A helical aspartate stood out at the binding site on the 2Fe-2S ferredoxin from Ketogulonicigenium vulgare, as the only target residue to form a salt bridge with the starting design, a 118-residue nanobody (VHH). All structures and effects described here came from computation, and none was measured in the laboratory.

Target sequence: MTVLIRPHHLLCLLTFVGKGYTPAFTANMAVIAGRLAGGEALRITDGPDDICAPYMGHCLEGSIAARDAAAARDASVLLGLPIEVGVELTLTPARITVLRAAFAQHTIRTACAACDWAQLCTGIGADGYKQAVL

Starting nanobody sequence: QVQLVESGGGLVQAGGSLRLSCAASGSTSSIYAVGWYRQAPGKERELVAAIRMRDDATYYADSVKGRFTISRDNAKNTVYLQMNSLKPEDTAVYYCAANTEDSVTLYWGQGTQVTVSS

The predicted pose of the binder on its target:
Amino acid sequence: MTVLIRPHHLLCLLTFVGKGYTPAFTANMAVIAGRLAGGEALRITDGPDDICAPYMGHCLEGSIAARDAAAARDASVLLGLPIEVGVELTLTPARITVLRAAFAQHTIRTACAACDWAQLCTGIGADGYKQAVL
Amino acid sequence: QVQLVESGGGLVQAGGSLRLSCAASGSTSSIYAVGWYRQAPGKERELVAAIRMRDDATYYADSVKGRFTISRDNAKNTVYLQMNSLKPEDTAVYYCAANTEDSVTLYWGQGTQVTVSS
């Protein structure tokens, strides 16, 4: 099966530690993270994705498209492929390592600029992702 | 449309230095980020370093941190990779890659060979 992921959620997956908007949201995100860590492919989408399923209001906000575009621009060179709608990829250990190192070095975080979770995610990256589910 | 040409590769002894250049032409003002990849025979291409053009934010792989430095010269539309303390395991074809503000296209150079002898 293929997991649908919008671009800025690639960043959220790197630092997910079981915190989020609601218990249903975090339970779903843990399942998604497990599927991706198990080698299941993801496909880039511009609409509500599989992470949004239990919390659709977030994915319908008008500013989300701009955050997706920023995340896609930041990630494209780092992953070696254009991050555009319909592209499929696997989050291999090598790709997760690159993305996490870039996150810790702040080279991928344009989409995080006004995020309420930004300070938490910064701390998780600085601590080497010890508590992260992915 | 962006075209990338790498140069500066060659043969160097271990402990030596090389500087690679990635010269960009075409719609260069739209370039968002540039990265250096390398690929040794029989291995997958790996990202070595990257720079984001708007603020010079950089990324380095752990295997090259402290030895390699990525930089740029906007007047020449060129991104450099300074490679110091070279090791035989740095032997590879080095490619530069760039994306643009729209992130729809990723452009690649043709590569330059770096060979580090013991």

Residues were numbered sequentially along each chain, without an antibody numbering scheme. The aspartate, target Asp74, paired with Arg52 of the binder's CDR2 and was hydrogen-bonded to Tyr32 of CDR1. Along the same target helix lay Arg73 and the hydrophobic Val77 and Leu78. The loop that followed, target Gly80 to Glu84, met CDR3 and the framework, while a separate stretch from Val98 to Thr110 faced mainly CDR2. Each trial made one or more replacements in the binder and was compared with the working design, the best obtained up to that point.

In trial 1, Ala50Val in CDR2 gave a better predicted binder. Alanine had only grazed target Val77 and Leu78, whereas valine rested against both. Its additional methyl groups probably filled space beside this hydrophobic part of the helix. The replacement was carried forward.

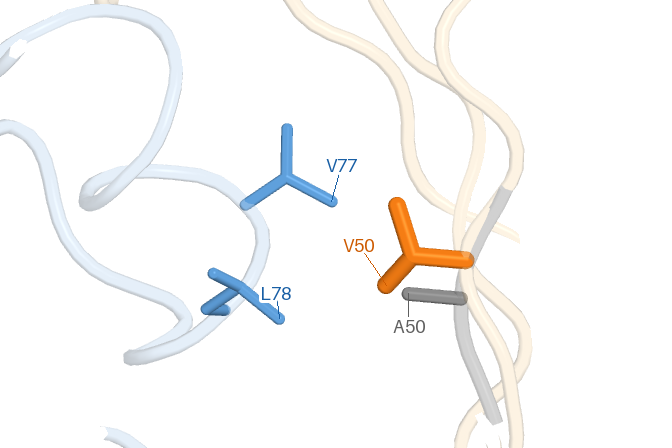
Ala50Val beside target Val77 and Leu78, with the old side chain in gray, the new one in orange and target residues in blue. Dashes in these pictures mark polar contacts in a single prediction; the description keeps to bonds found in a majority of the models.

Trial 2 introduced Glu101Asp in CDR3, and predicted affinity was much lower. The binder's glutamate had formed a backbone hydrogen bond with target Arg73, but the variant could not be placed reliably on the target. Aspartate keeps both the charge and the backbone groups, so the contacts did not explain so large an effect. The working design retained glutamate.

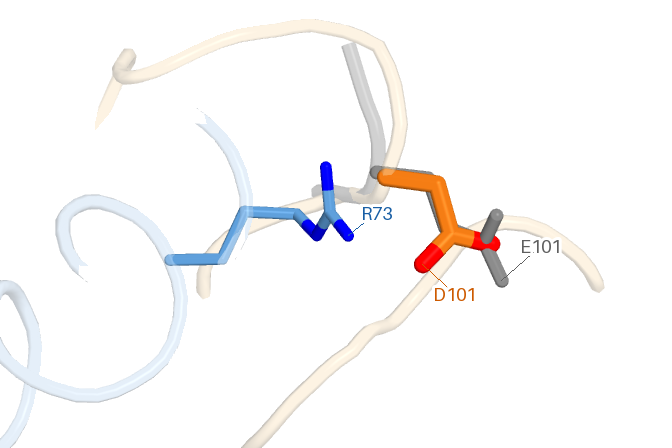
Glu101Asp shown with target Arg73.

Tyr32Asn + Ala33Tyr, tested in CDR1 in trial 3, underperformed severely in silico. Binder Tyr32 had lain against target Arg73 and Asp74 while hydrogen-bonding to the latter, and binder Ala33 had touched target Val77. No dependable binding geometry emerged for the variant. Loss of the ring at position 32, crowding at position 33, or both could have been responsible. Neither replacement was kept.

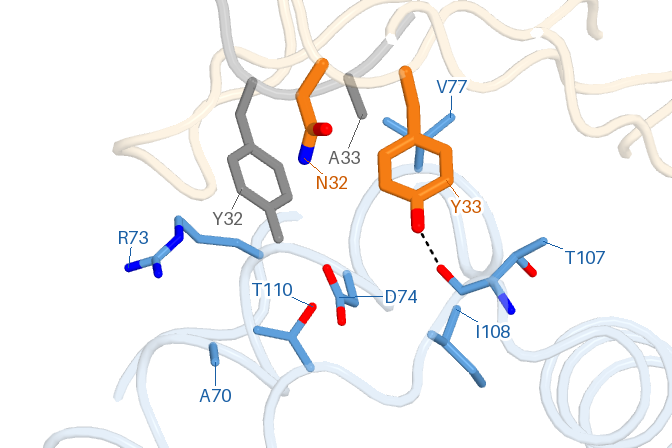
Tyr32Asn + Ala33Tyr with target residues including Arg73, Asp74 and Val77.

In trial 4, Ala33Met was predicted to be beneficial. Methionine preserved the contact with target Val77 and also reached Asp74, suggesting that a long, flexible side chain could cover more of the helix face. Elsewhere, binder Tyr37 gained a hydrogen bond to the backbone of target Leu78, and the backbone of binder Thr58 gained one to target Thr107. In exchange, binder Tyr37, Val50 and Tyr59 lost their packing against target Gly80, Val77 and Leu78, respectively. The working design now carried Ala33Met + Ala50Val.

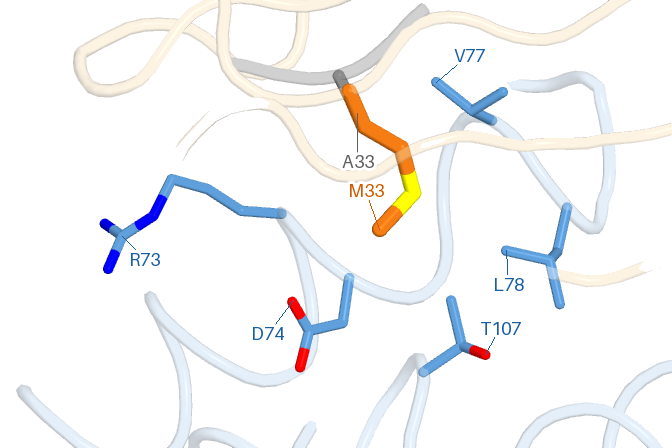
Ala33Met with target Arg73, Asp74, Val77, Leu78 and Thr107.

Gly35His, the CDR1 replacement of trial 5, produced a far poorer predicted binder. The glycine had made only marginal contact with target Val77, and the histidine variant had no credible docked structure. There may have been too little room for an imidazole ring between the nanobody and the helix. Glycine was retained.

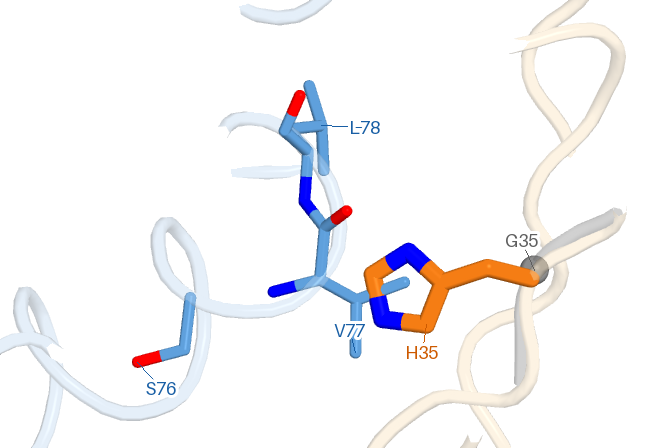
Gly35His laid onto the earlier design's pose, with target Ser76, Val77 and Leu78.

Trial 6 tested Val104Ile in CDR3, which was predicted to be neutral. Valine had contacted Pro82, Ile83 and Glu84 in the target loop. Isoleucine kept only Glu84, and binder Leu106 lost contact with target Ser76. These peripheral contacts apparently contributed little, and the working design was unchanged.

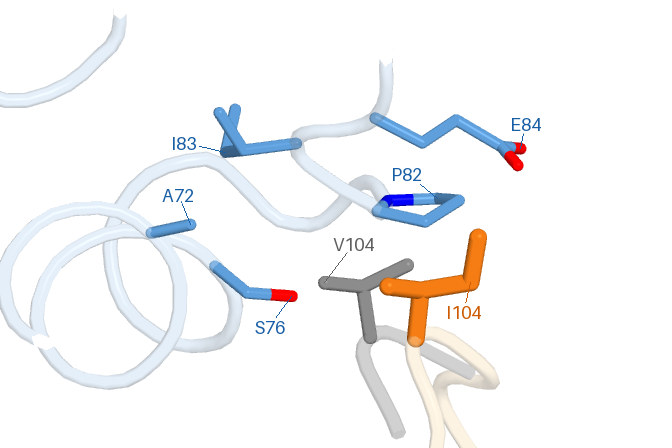
Val104Ile with target Ala72, Ser76, Pro82, Ile83 and Glu84.

With Val50Met + Tyr59Gly in trial 7, both in CDR2, predicted affinity was about the same. Met50 reached target Val77 as well as Leu78, whereas Gly59 gave up the tyrosine's packing against target Ala101, Ala102 and Thr107 and merely brushed Gln105 and Thr107. The binder hydrogen bonds gained in trial 4 disappeared, but the backbone of binder Tyr60 bonded to target Gln105, and binder Tyr37 and Val104 picked up target Gly80 and Arg73, respectively. Gains and losses may have cancelled. The pair was not adopted.

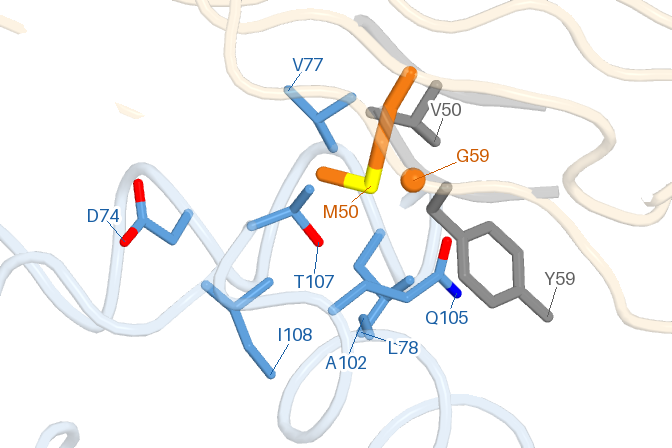
Val50Met + Tyr59Gly with target residues including Val77, Leu78, Ala102, Gln105 and Thr107.

In trial 8, Arg54Thr + Glu101Asp performed on a par with the working design in silico. Arg54 in CDR2 had been only at the fringe of target Thr110, and threonine made no consistent contact. Binder Asp101 lacked the backbone hydrogen bond to target Arg73 and remained only loosely associated with it. The severe effect of trial 2 did not recur, so the response to aspartate may have depended on the surrounding sequence, which now included Met33 and Thr54. Neither replacement was carried forward.

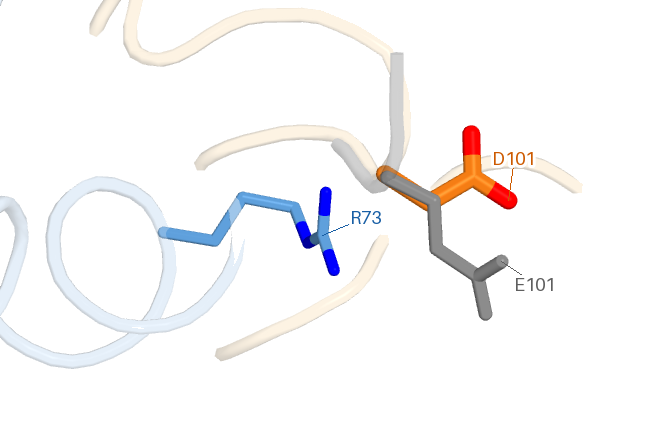
Glu101Asp, one of the replacements in this trial, shown with target Arg73.

Trial 9 combined Val50Ala + Glu101Asp, and the variant outperformed the working design in silico. Both replacements reduced direct contact, as binder Ala50 scarcely reached target Leu78 and binder Asp101 lost the backbone bond to target Arg73. The gains lay elsewhere: binder Tyr37 regained target Gly80, Tyr59 regained target Leu78, and the Tyr60 backbone bonded to target Gln105. With Met33 already covering the helix, a smaller residue at position 50 may have let the nanobody settle differently, although neither replacement was tested alone in this background. Both were kept, so the working design differed from the start by Ala33Met + Glu101Asp.

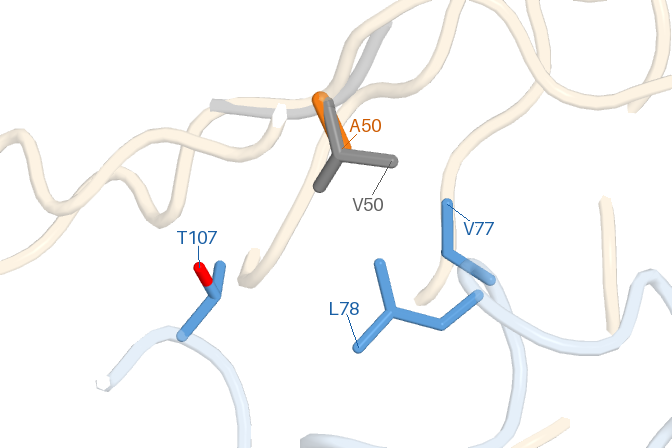
Val50Ala with target Val77, Leu78 and Thr107.

Arg52Phe + Asn99Asp, in trial 10, was predicted to be strongly deleterious. Binder Arg52 had supplied the salt bridge to target Asp74 and hydrogen bonds to Thr110 and the Thr107 backbone. Asn99 in CDR3 had bonded to the backbone of target Arg73 and leaned against Val77. The variant yielded no trustworthy complex. Phenylalanine cannot reproduce the arginine's polar interactions, and aspartate lacks the amide donor of asparagine while adding negative charge near target Asp74. Either change could have sufficed, and both were discarded.

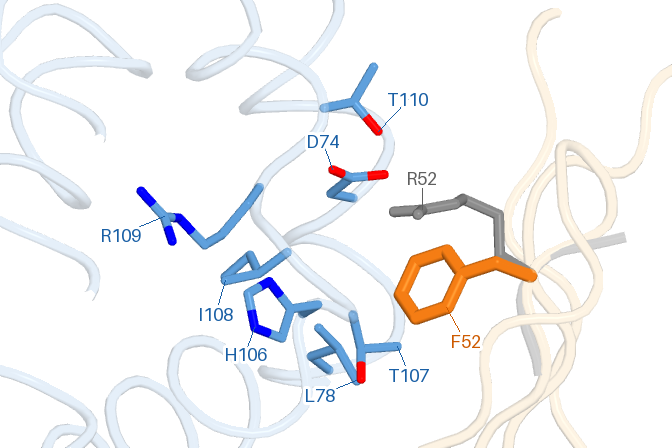
Arg52Phe laid onto the earlier design's pose, with target residues including Asp74, Thr107 and Thr110.

In trial 11, Tyr32Val gave a much poorer predicted binder. Valine offered neither the broad ring that had covered target Arg73 and Asp74 nor a hydroxyl to bond with Asp74, and the position of the nanobody became uncertain. This single replacement pointed to a need for the tyrosine, and suggested that its loss could alone have accounted for trial 3. Tyr32 stayed in the working design.

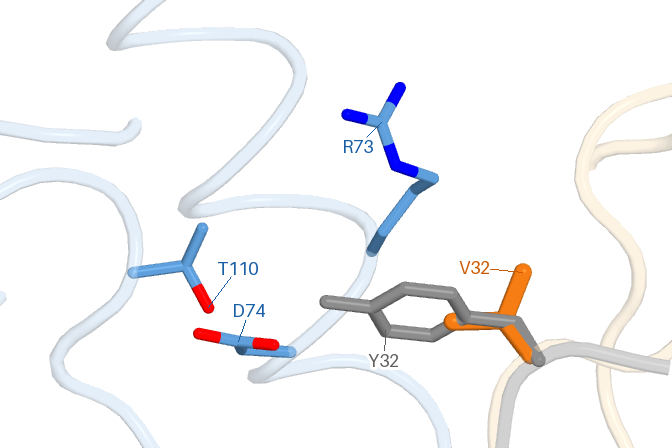
Tyr32Val laid onto the earlier design's pose, with target Arg73, Asp74 and Thr110.

Predicted affinity was essentially unchanged by Val104Asn in trial 12. In this working design, the valine touched target Ala72, Ser76, Pro82, Ile83 and Glu84. Asparagine kept Ala72, Ser76 and Pro82 and formed a hydrogen bond to the Ile83 backbone, while binder Tyr37 lost contact with target Gly80. The position thus seemed to accept a polar side chain without profiting from it, and valine was retained.

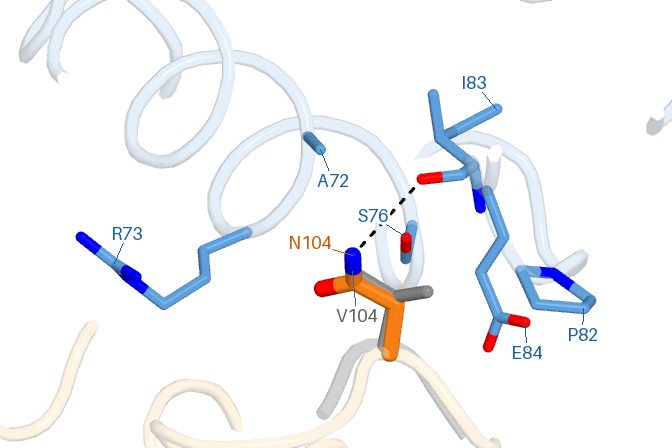
Val104Asn with target Ala72, Arg73, Ser76, Pro82, Ile83 and Glu84.

Trial 13 examined Tyr59Ala + Asp101Thr, which underperformed in silico. Binder Ala59 still touched target Ala102 and Thr107 but no longer reached Leu78 or Ala101, and binder Val104 lost target Ile83. Binder Thr101 restored the backbone bond to target Arg73, and binder Leu47, Arg54 and Ala57 gained contacts with target Val98, Thr110 and Thr107, respectively, without making up the deficit. Loss of the ring was a plausible but unproven cause. Its removal had been tolerated in trial 7, where it had not been touching target Leu78 and Met50 may have compensated. The pair was rejected.

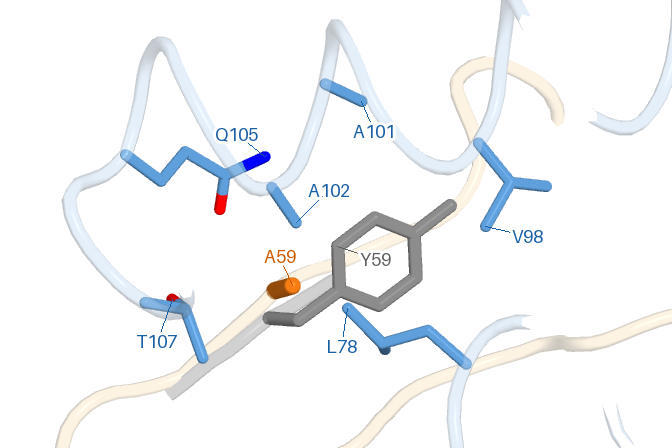
Tyr59Ala with target Leu78, Val98, Ala101, Ala102, Gln105 and Thr107.

In trial 14, Leu106His in CDR3 lowered predicted affinity. Leucine had nestled against target Ser76, Val77, Gly80 and Leu81, where the helix runs into the loop. Histidine added a hydrogen bond to Ser76 but lost Val77, and binder Val104 lost target Ala72 and Ser76. The new polar interaction apparently did not repay the loss of nonpolar packing, and leucine was kept.

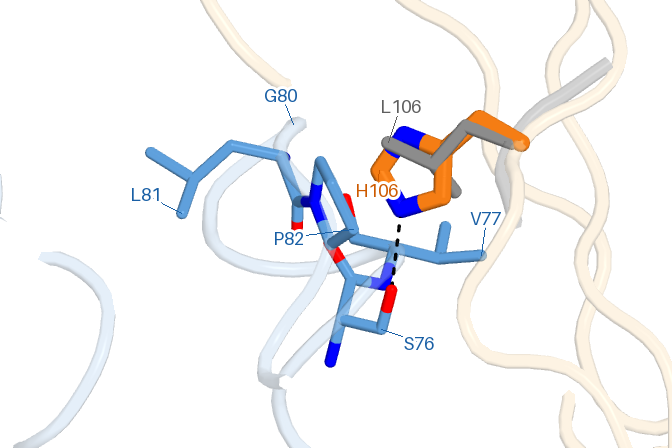
Leu106His with target Ser76, Val77, Gly80, Leu81 and Pro82.

Asp101Gly, in trial 15, was predicted to be neutral. Like aspartate, glycine had only slight contact with target Arg73, and binder Arg54 gained a hydrogen bond to target Thr110. The acidic side chain therefore appeared dispensable in this background. The working design remained as it was.

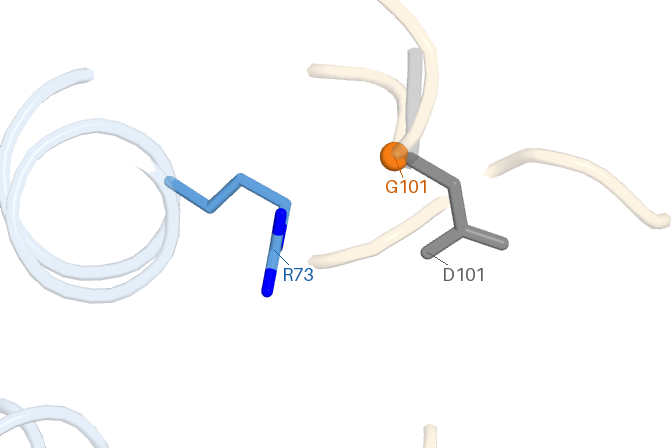
Asp101Gly shown with target Arg73.

Trial 16 introduced Val34Met in CDR1, giving neither a better nor a poorer predicted binder. Both side chains were almost out of reach of target Val77, consistent with a position that usually points into the nanobody core. Binder Val104 exchanged its contacts with target Ser76 and Ile83 for one with Arg73. The replacement was not adopted.

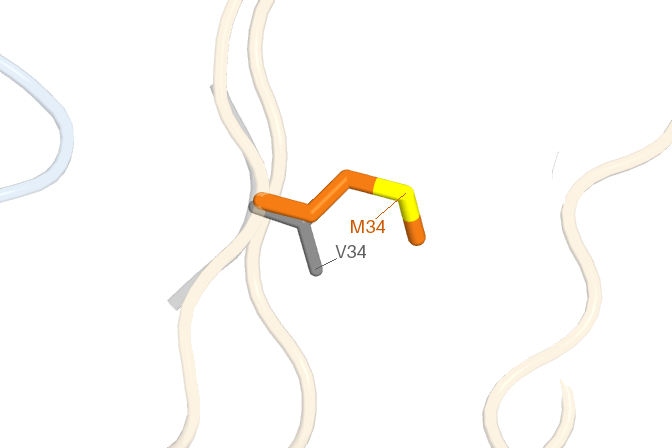
Val34Met, with no target residue close enough to be drawn.

In trial 17, Val104Lys left predicted affinity at a similar level. Of the valine's target contacts, lysine retained only Glu84, and it formed no salt bridge despite the opposite charges. Binder Asn99 gained contact with target Ser76 as binder Leu106 lost it, and binder Tyr37 lost target Gly80. As with isoleucine and asparagine, the side chain at position 104 seemed to matter little, and valine was kept.

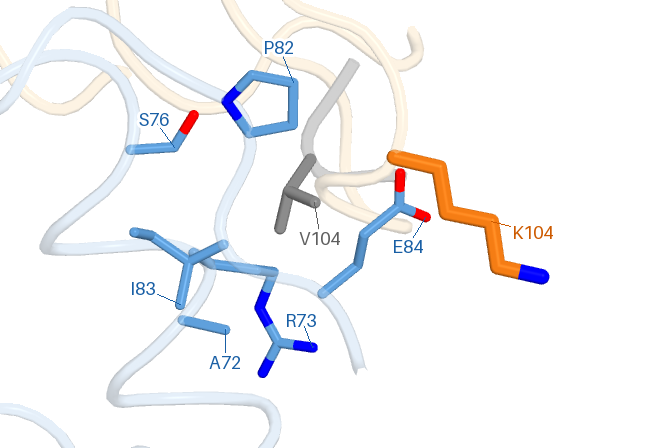
Val104Lys with target Ala72, Arg73, Ser76, Pro82, Ile83 and Glu84.

The best design overall was that of trial 9, carrying Ala33Met + Glu101Asp, with position 50 returned to its original alanine. It was a far better predicted binder than the starting nanobody, although confidence in its modelled interface was only moderate.

Final nanobody sequence: QVQLVESGGGLVQAGGSLRLSCAASGSTSSIYMVGWYRQAPGKERELVAAIRMRDDATYYADSVKGRFTISRDNAKNTVYLQMNSLKPEDTAVYYCAANTDDSVTLYWGQGTQVTVSS

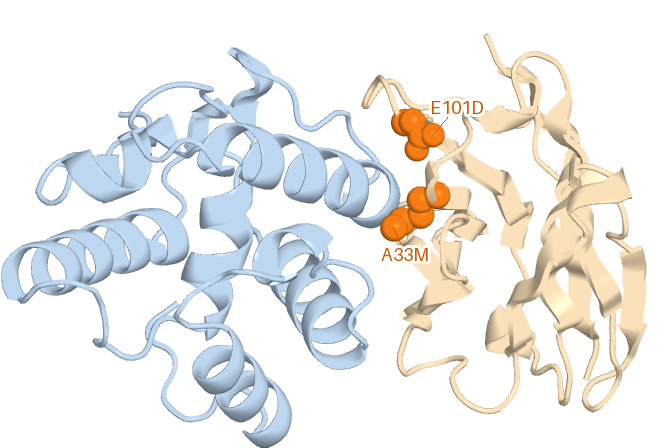
The whole final complex, with the target in pale blue, the binder in pale orange and the side chains that differ from the start as orange spheres.

Taken together, the predictions favored a binder that combined polar partners for target Asp74 with nonpolar cover for Val77 and Leu78. On the binder, this meant tyrosine at position 32 and probably arginine at 52 and asparagine at 99, although the latter two were only changed together. It also meant a flexible methionine at 33 along the helix and leucine at 106 where the helix meets the loop. Tyrosine at 59, spanning target Leu78 and the Ala101 to Thr107 stretch, was the safer choice, and framework Tyr37 supplied hydrogen bonds to the target backbone. The preferred residues at binder positions 50 and 101 depended on context, with alanine and aspartate favored as a pair once Met33 was present, while positions 34 and 104 tolerated the replacements tried without gain. The predictions argued against shrinking binder Tyr32, placing a bulky ring at Gly35, removing Arg52 and Asn99 together, or trading the hydrophobic packing of Leu106 for a hydrogen bond.